Client: The target is a TubC N-terminal docking domain-containing protein from Sporolactobacillus putidus, possibly just one domain of it: MENMNADEIIRSAEKEGCALSVENGYLKGSKQIPSRLMESLKANKQSIIEYLSRDSKARAAGFMVGVPGELYTLSVSRRADIFIEQINGVWTAYRSTYITGRPVNAYSKTIATGETLDYVLMKAKGYLQYIDRFRQRKRK

The starting design is a 66-residue minibinder: MEVRFYKSKNYDVYIFFFPADDEEDLEIVLRFIDYLRELNLAKNVLKFRDDDGDVVIKIFVDKKKR

Co-folded model of the target and the binder:
């Protein structure tokens, strides 16, 4: 059975003028939800709620939204950034480091992988707090 | 102006750094953004200042569209 992507359902609703959101665990539309989408929404309610909560969770953990619902980023220094995205269905946080004199690609090192964005954000936040302690001492 | 390319698994990320008073580099990057948007390649653009006060622009491009 092919599952519809939460992304596809959300975009279909938006094309019909209905912005979906989550309030107190309930899925809400900015206008009446199109009747043709109701079966899809009911069948995929949990994945839609999860998808819609991603950006706010990432922002609360200190990340910027690179690609809504898909990619989060934070600069840790001038030469390094953290990226969080799904790779083959698994959330991955990694650090990409720029190597002077190379026009493409920083070196990448995995910080954490996990089945949920919540888990990976927690590990990435811990990594950032650890790095921040070193940066505070260096700034002295 | 410094330019860096970070390749995530699903996206190419272009990162530009230049001084806040460098209006020429800002215009160059804004034209590049307009070009990418006309081609429907720019998924998002972030602009902020780093700790040194330089302008940082990150442009997220979808690899799957290539």
């Amino acid at each position: 059975m092919e599952n519809m992507n939460a992304d596809e359902i959300i975009r279909s609703a938006e094309k019909e003028g209905c912005a979906l959101s989550v309030e107190n665990g309930y899925l809400k539309g900015s206008k009446q939800i199109p009747s043709r989408l109701m079966e899809s929404l009911k069948a995929n309610k949990q994945s839609i709620i999860e998808y819609l909560s991603r950006d706010s969770k990432a922002r609360a953990a200190g990340f910027m939204v690179g690609v809504p619902g898909e990619l989060y980023t934070l600069s840790v220094s001038r030469r390094a950034d953290i990226f969080i995205e799904q790779i083959n269905g698994v959330w991955t946080a990694y650090r990409s480091t720029y190597i002077t004199g190379r026009p493409v690609n920083a070196y990448s090192k995995t910080i954490a992988t996990g089945e949920t964005l919540d888990y990976v954000l927690m590990k990435a936040k811990g990594y950032l707090q650890y790095i921040d302690r070193f940066r505070q001492r260096k700034r002295k | 102006m410094e330019v860096r390319f970070y390749k995530s698994k699903n996206y190419d990320v272009y990162i530009f750094f230049f001084p806040a008073d460098d209006e020429e580099d800002l215009e160059i990057v804004l034209r590049f953004i307009d070009y990418l948007r006309e081609l429907n390649l720019a998924k998002n653009v972030l602009k902020f200042r780093d700790d040194d006060g330089d302008v940082v622009i990150k442009i997220f491009v979808d690899k799957k569209k290539r």

Where do they meet?

Consultant: Mainly on the target's strands, which include Met64 to Val67, Glu70, Leu71, Thr73, Asp81, Phe83 and Glu85. Its loops add Arg78, Arg79, Tyr98 and Pro103 to Asn105. All structures and binding effects here are computed, not measured. Each variant is compared with the parent sequence, the best design so far.

Client: The binder's Tyr6 lies against the target's Phe83 and Ser96 to Tyr98 and hydrogen-bonds to Arg79's backbone, while binder Asp52 grazes target Arg78. What do serine in place of Tyr6 and asparagine in place of Asp52 do to affinity?

Consultant: Nothing meaningful; predicted affinity holds steady, and the parent stays. Ser6 still reaches Phe83 and Tyr98, and Asn52 remains peripheral. The ring seems dispensable in this setting.

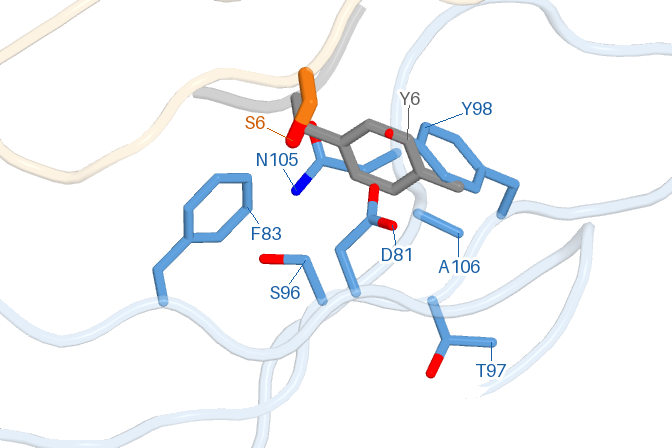
Serine in place of Tyr6 near Phe83 and Tyr98, with the old side chain gray, the new one orange and target residues blue. Each close-up shows one of several predicted models, with close polar atoms joined by dashes; the text counts only contacts that most of the models share.

Client: The binder's Ser8 hydrogen-bonds to target Glu85, and its Phe60 covers target Gly66, Val67, Leu71 and Thr73. Rate phenylalanine in place of Ser8, plus tyrosine in place of Phe60.

Consultant: Strongly negative, most likely. No reliable bound structure emerges. Either losing the serine's hydroxyl or adding one over a largely nonpolar patch could be responsible.

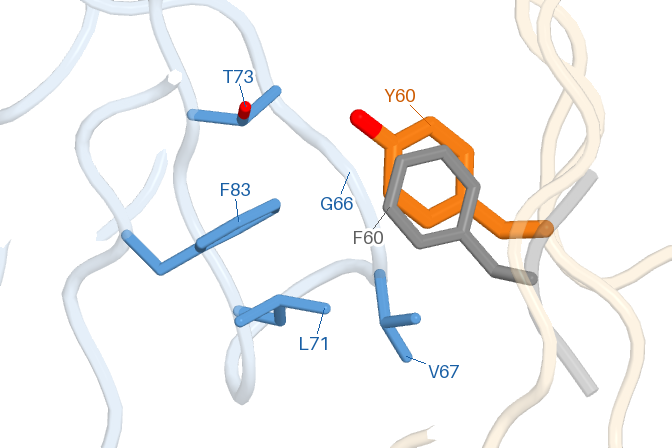
Tyrosine in place of Phe60, with the target's Val67, Leu71 and Thr73.

Client: Label phenylalanine in place of Tyr6, removing the hydroxyl near target Arg79, as gain, loss or neutral.

Consultant: Neutral, by prediction, so it is not kept. The ring settles among the target's Phe83, Tyr94, Ser96, Tyr98 and Ala106. The Arg79 hydrogen bond apparently matters little.

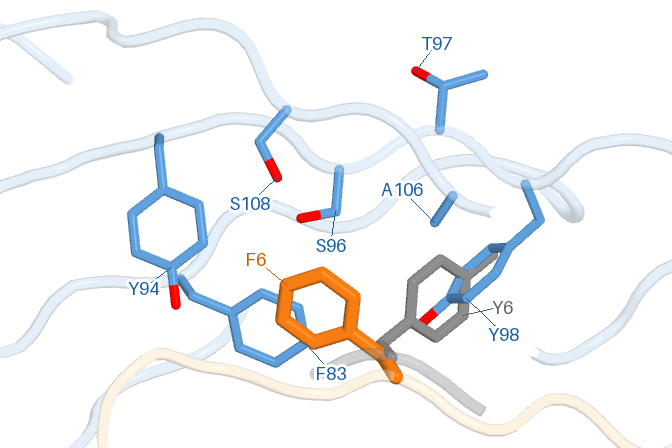
Phenylalanine in place of Tyr6, with the target's Phe83, Tyr94 and Tyr98.

Client: What does aspartate in place of Phe60, over the target's Val67 and Leu71, do?

Consultant: It sharply lowers predicted affinity, leaving the binder's placement uncertain. Burying a charge against nonpolar side chains probably costs too much lost contact with water.

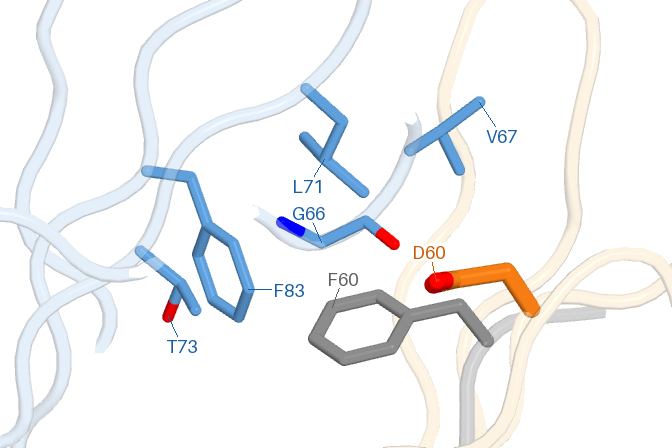
Aspartate in place of Phe60, with the target's Gly66, Val67 and Leu71.

Client: Rate that swap together with asparagine in place of Asp54, which forms a salt bridge with target Arg78.

Consultant: Very negative, most likely, again without a dependable model of the complex. Asp60 does that alone, so we learn little about Asp54.

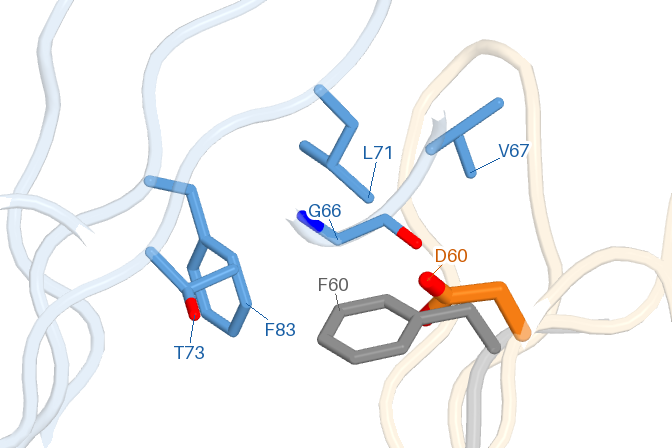
Aspartate in place of Phe60, beside the target's Val67, Leu71 and Thr73.

Client: The binder's Arg4 hydrogen-bonds to the backbone of target Arg78, rests on Tyr98 and sits near Arg79. Label histidine in place of Arg4.

Consultant: A predicted gain, and the new parent sequence. His4 keeps the hydrogen bond and the Tyr98 contact. Binder Glu2 now pairs with Arg79, and binder Ile15 reaches Tyr98. A mostly uncharged histidine plausibly relieves repulsion from this positive loop.

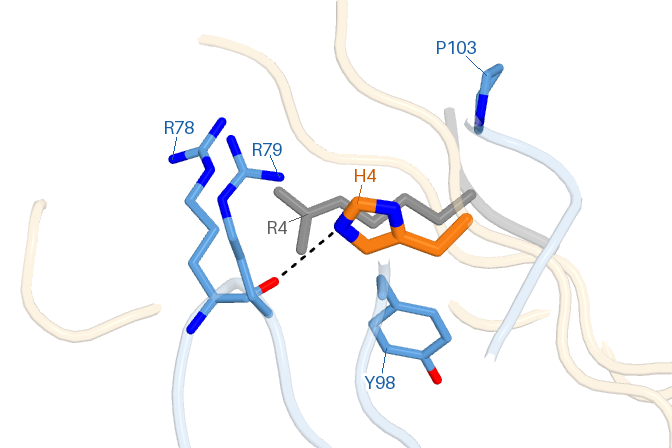
Histidine in place of Arg4, with the target's Arg78, Arg79 and Tyr98.

Client: What about alanine in place of Ser8, the partner of target Glu85, with arginine in place of Asn10, which now only brushes target Glu85 and Gln86?

Consultant: They lower predicted affinity and are dropped. Arg10 forms a salt bridge with target Glu70, but Ala8 cannot hydrogen-bond to Glu85. That loss may outweigh the new bridge.

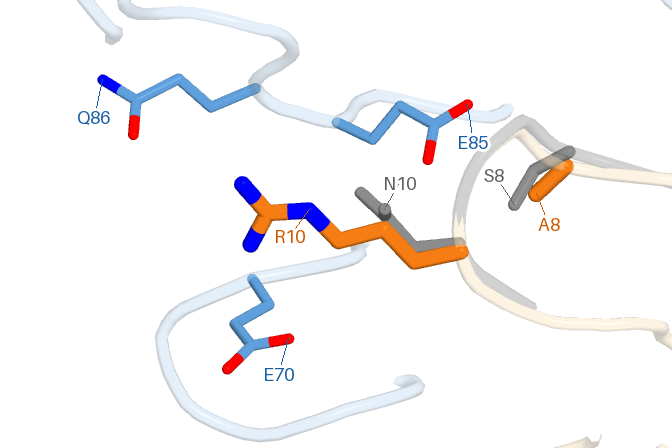
Alanine in place of Ser8 and arginine in place of Asn10, with the target's Glu70 and Glu85.

Client: The binder's Phe5 touches target Val104 and makes a backbone hydrogen bond with Pro103. Rate isoleucine in place of Phe5, with arginine in place of Asn10 again.

Consultant: Positive, most likely, and both join the parent sequence. Ile5 keeps the backbone bond and nestles against both Pro103 and Val104. Arg10 pairs with Glu70, and binder Tyr6 gains a hydrogen bond to Glu85. Isoleucine suits strands and arginine complements the acid, but the credit cannot be divided.

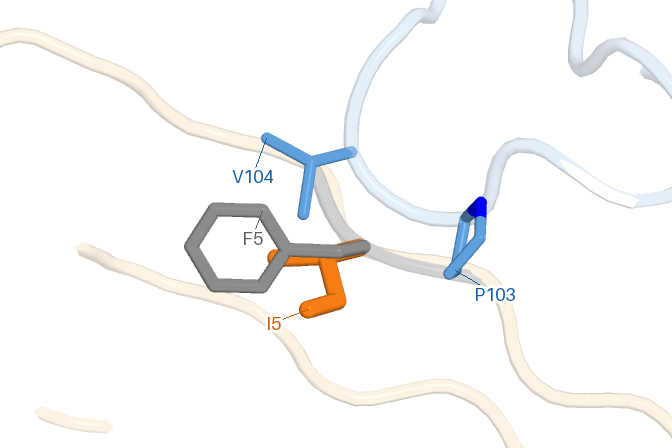
Isoleucine in place of Phe5, with the target's Pro103 and Val104.

Client: Label alanine in place of Ser8 alone, at its contact with target Glu85.

Consultant: A predicted loss. Ala8 hardly reaches Glu85, and binder Phe48 slips off target Ser75. This isolates the serine, whose hydroxyl probably anchors the binder's loop to the carboxylate.

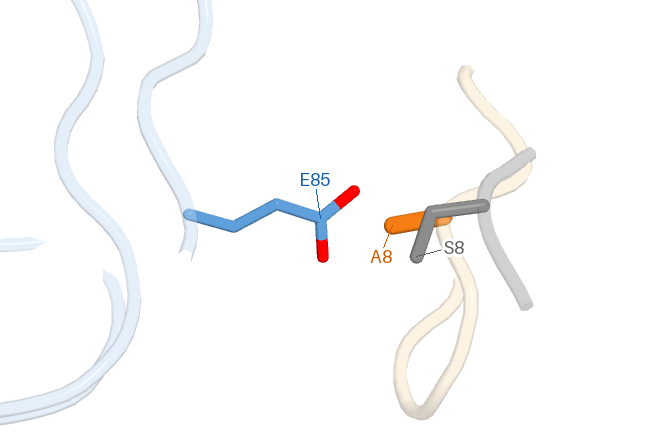
Alanine in place of Ser8, with the target's Glu85.

Client: The binder's Phe17 leans on target Arg78. What does arginine in place of Phe17 do?

Consultant: Nothing meaningful in the prediction, so the parent stands. Arg17 lies along Arg78 and hydrogen-bonds to its backbone, but brings like charges together, and binder Glu2 loses target Arg79. These effects may cancel.

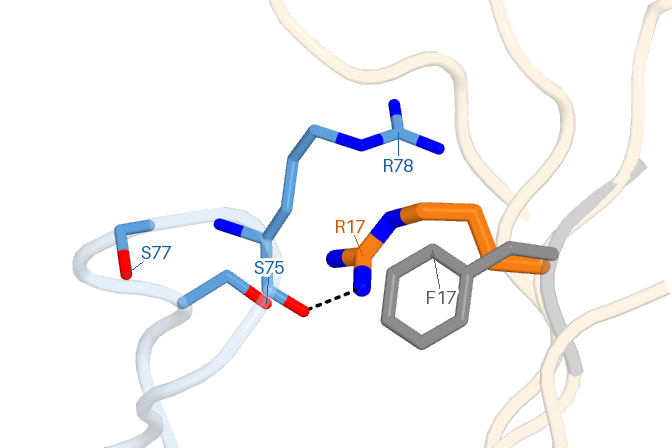
Arginine in place of Phe17, with the target's Ser75 and Arg78.

Client: The binder's Asn44 hydrogen-bonds to the backbone of target Val65 and Gly66. Rate leucine in place of Asn44, with tyrosine in place of Ile5 beside target Pro103 and Val104.

Consultant: Heavily negative, most likely, with no trustworthy binding arrangement. Leucine's side chain cannot make those hydrogen bonds, and tyrosine may fit poorly; either could explain it.

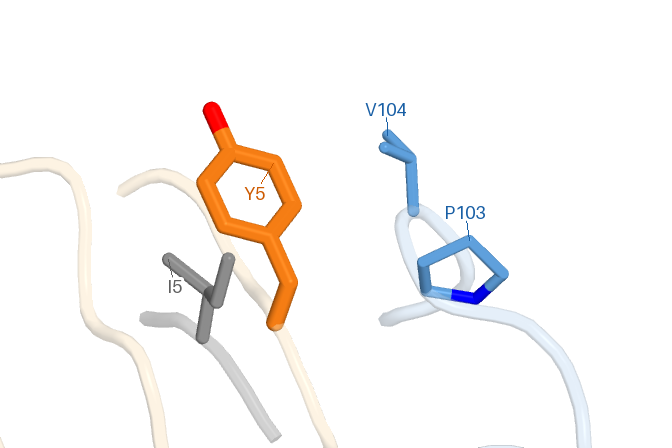
Tyrosine in place of Ile5, with the target's Pro103 and Val104.

Client: At those same contacts, label phenylalanine in place of Ile5 with tryptophan in place of Asn44.

Consultant: A loss, as modelled. Phe5 gives up Pro103 and Val104, only skimming target Tyr98 and Ala106. Trp44 covers target Gly66, Val67 and Pro68 without the hydrogen bonds. Both changes could hurt.

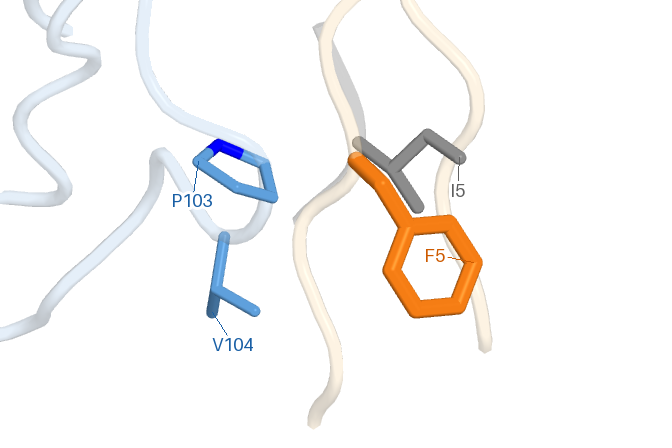
Phenylalanine in place of Ile5, with the target's Pro103 and Val104.

Client: The binder's Glu2 bridges to target Arg78 and Arg79. What does arginine in place of Glu2 do, with methionine in place of Asn44 at the target's backbone?

Consultant: Predicted affinity falls steeply. Arg2 puts a positive charge near Arg78, and binder Phe17 loses that contact. Met44 touches target Gly66 and Pro68 without hydrogen bonding. Repulsion and lost polar contacts probably compound.

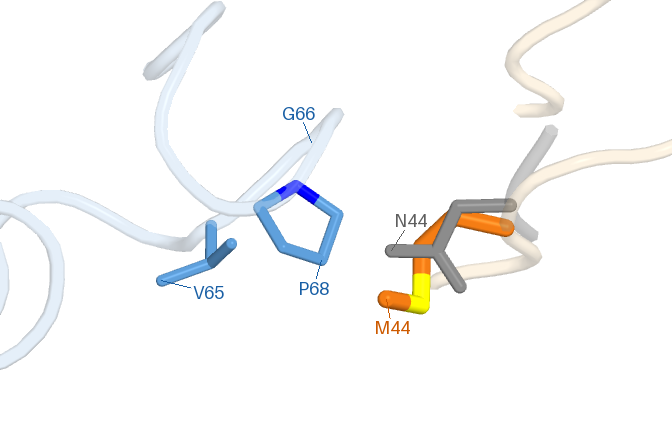
Methionine in place of Asn44, with the target's Val65, Gly66 and Pro68.

Client: Rate leucine in place of Ile15, which contacts target Tyr98, with glutamine in place of Phe60 on the target's nonpolar patch.

Consultant: Negative, most likely. Leu15 leaves Tyr98, Gln60 retains only Gly66 and Val67, and binder Tyr6 turns from Glu85 toward Arg79. A polar amide may suit the patch poorly, though Leu15 could share the blame.

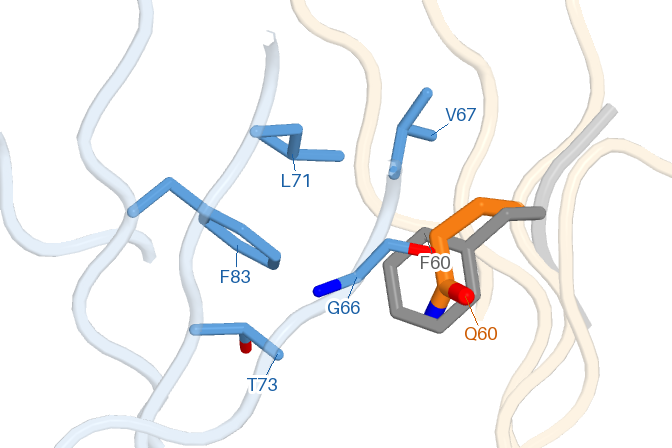
Glutamine in place of Phe60, with the target's Gly66, Val67 and Leu71.

Client: The binder's Tyr11 rests on target Val67 and Leu71 and hydrogen-bonds to Glu70. Label isoleucine in place of Tyr11, with tyrosine in place of Ile5 at target Pro103 and Val104.

Consultant: A large predicted loss. Ile11 holds only Leu71, and Tyr5 only Val104, without the Pro103 backbone bond. Both sites seem to fit less snugly.

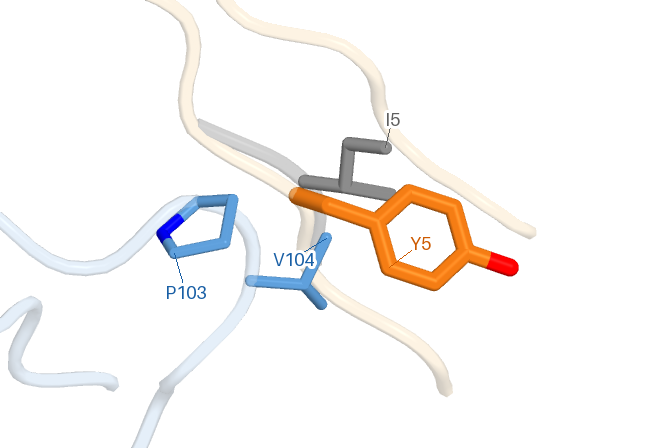
Tyrosine in place of Ile5, beside the target's Pro103 and Val104.

Client: The binder's Lys58 hydrogen-bonds to target Thr73 and Ser75 and pairs with Asp81. What does methionine in place of Lys58 do, with arginine in place of Phe17 beside target Arg78?

Consultant: Predicted affinity holds steady, and neither is kept. Met58 lies against the target's Thr73, Asp81 and Phe83, while Arg17 takes over the bonds to Ser75 and Asp81. One positive residue appears to stand in for another.

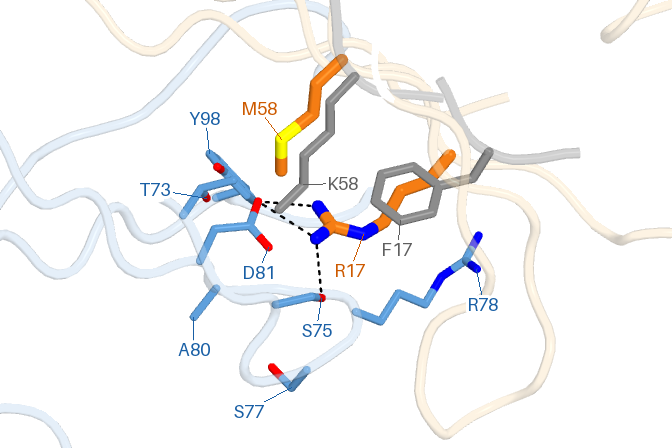
Methionine in place of Lys58 and arginine in place of Phe17, with the target's Thr73, Ser75, Arg78 and Asp81.

Client: The binder's Tyr6 now contacts target Phe83, Ser96 and Glu85, and its Leu46 touches target Met64. Rate valine in place of Tyr6 with methionine in place of Leu46.

Consultant: Strongly negative, most likely. Val6 loses the Glu85 hydrogen bond. Met46 extends to target Thr73, while binder Lys58 loses its bond there and binder Phe48 leaves Met64 and Ser75. Since serine is tolerated at position 6 in the starting design, Met46 disturbing its neighbors is plausible, but unproven.

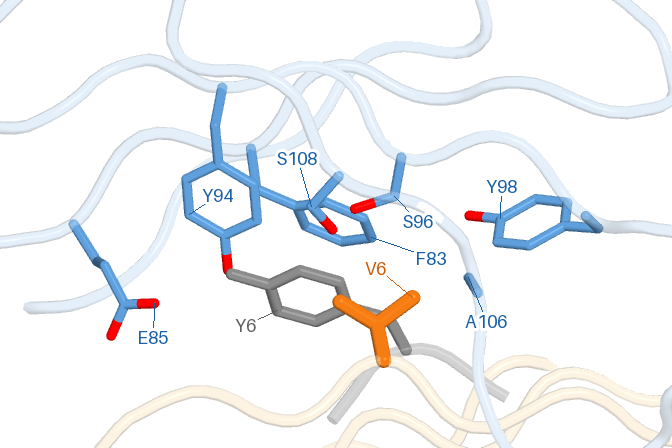
Valine in place of Tyr6, with the target's Phe83, Glu85 and Ser96.

Client: Label glutamine in place of Lys7, which grazes target Val104, with methionine in place of Phe60 over target Gly66, Val67, Leu71 and Thr73.

Consultant: A predicted gain, and both enter the parent sequence. Gln7 stays peripheral, and Met60 touches only Gly66 and Val67. Binder His4 regains a bond to Arg78's backbone that the parent lacks, and binder Tyr11 reaches Glu85. Flexible, nonpolar methionine may let the binder settle, but the contacts do not clearly explain the gain.

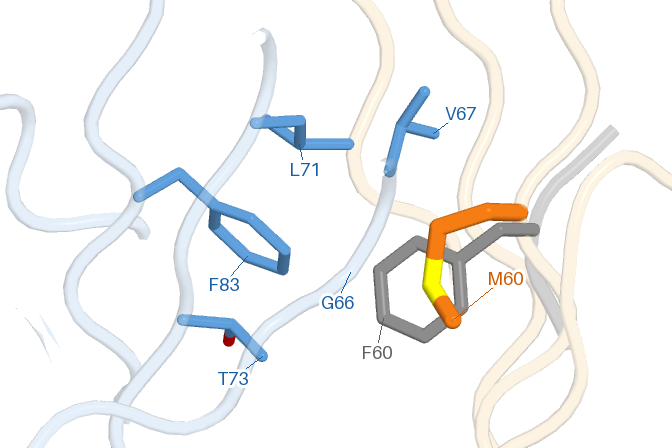
Methionine in place of Phe60, with the target's Gly66, Val67 and Leu71.

Client: What does phenylalanine in place of Tyr6, still bonded to target Glu85, do with alanine in place of Leu26, a binder helix residue without steady target contact?

Consultant: They lower predicted affinity. Phe6 keeps Phe83 and Ser96 but loses Glu85, as does binder Tyr11, and binder Arg10 nears the like-charged target Arg11. The hydroxyl may matter more now that it engages Glu85, or Ala26 may loosen the binder's fold.

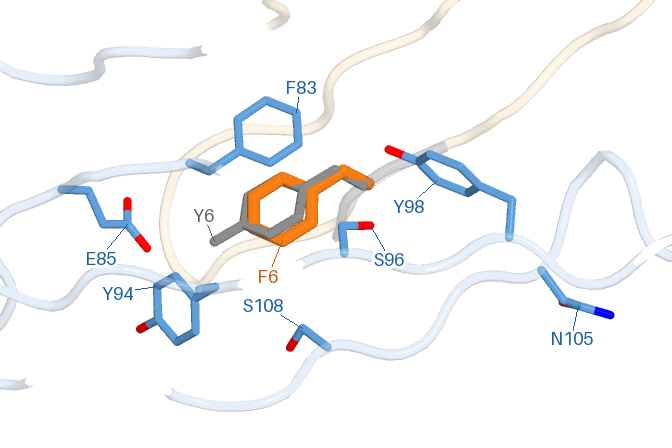
Phenylalanine in place of Tyr6, with the target's Phe83, Glu85 and Ser96.

Client: Which design comes out best?

Consultant: The one carrying His4, Ile5, Gln7, Arg10 and Met60, with a confidently modelled interface and far better predicted binding than the start: MEVHIYQSKRYDVYIFFFPADDEEDLEIVLRFIDYLRELNLAKNVLKFRDDDGDVVIKIMVDKKKR

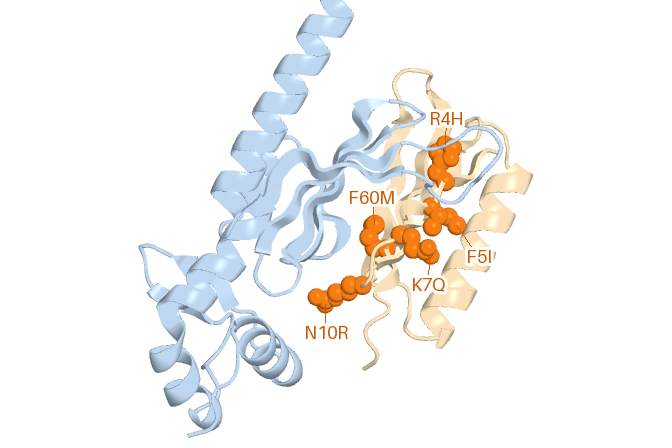
The final complex, target pale blue and binder pale orange, with side chains that differ from the start as orange spheres.

Client: So what does this target want from a binder?

Consultant: The predictions favor matching each patch's chemistry. Around the target's Arg78 and Arg79, that means acidic binder residues such as Glu2, Asp50 and Asp54, and histidine over arginine at position 4. The target's Glu85 favors the hydroxyl of Ser8, and perhaps of Tyr6. Its Glu70 and Asp81 take positive partners, Arg10 and Lys58, though Arg17 may substitute for the latter.

Nonpolar contact comes from binder Ile5 at target Pro103 and Val104, Tyr11 and Met60 around Val67, and Leu46 and Phe48 at Met64. Binder Asn44 supplies an amide for the target's backbone at Val65 and Gly66.

The clearest things to avoid are aspartate at binder position 60 and alanine at 8. On evidence from paired swaps only, the predictions also disfavor aromatic rings at 5, hydrophobic replacements at 44, arginine at 2 and isoleucine at 11.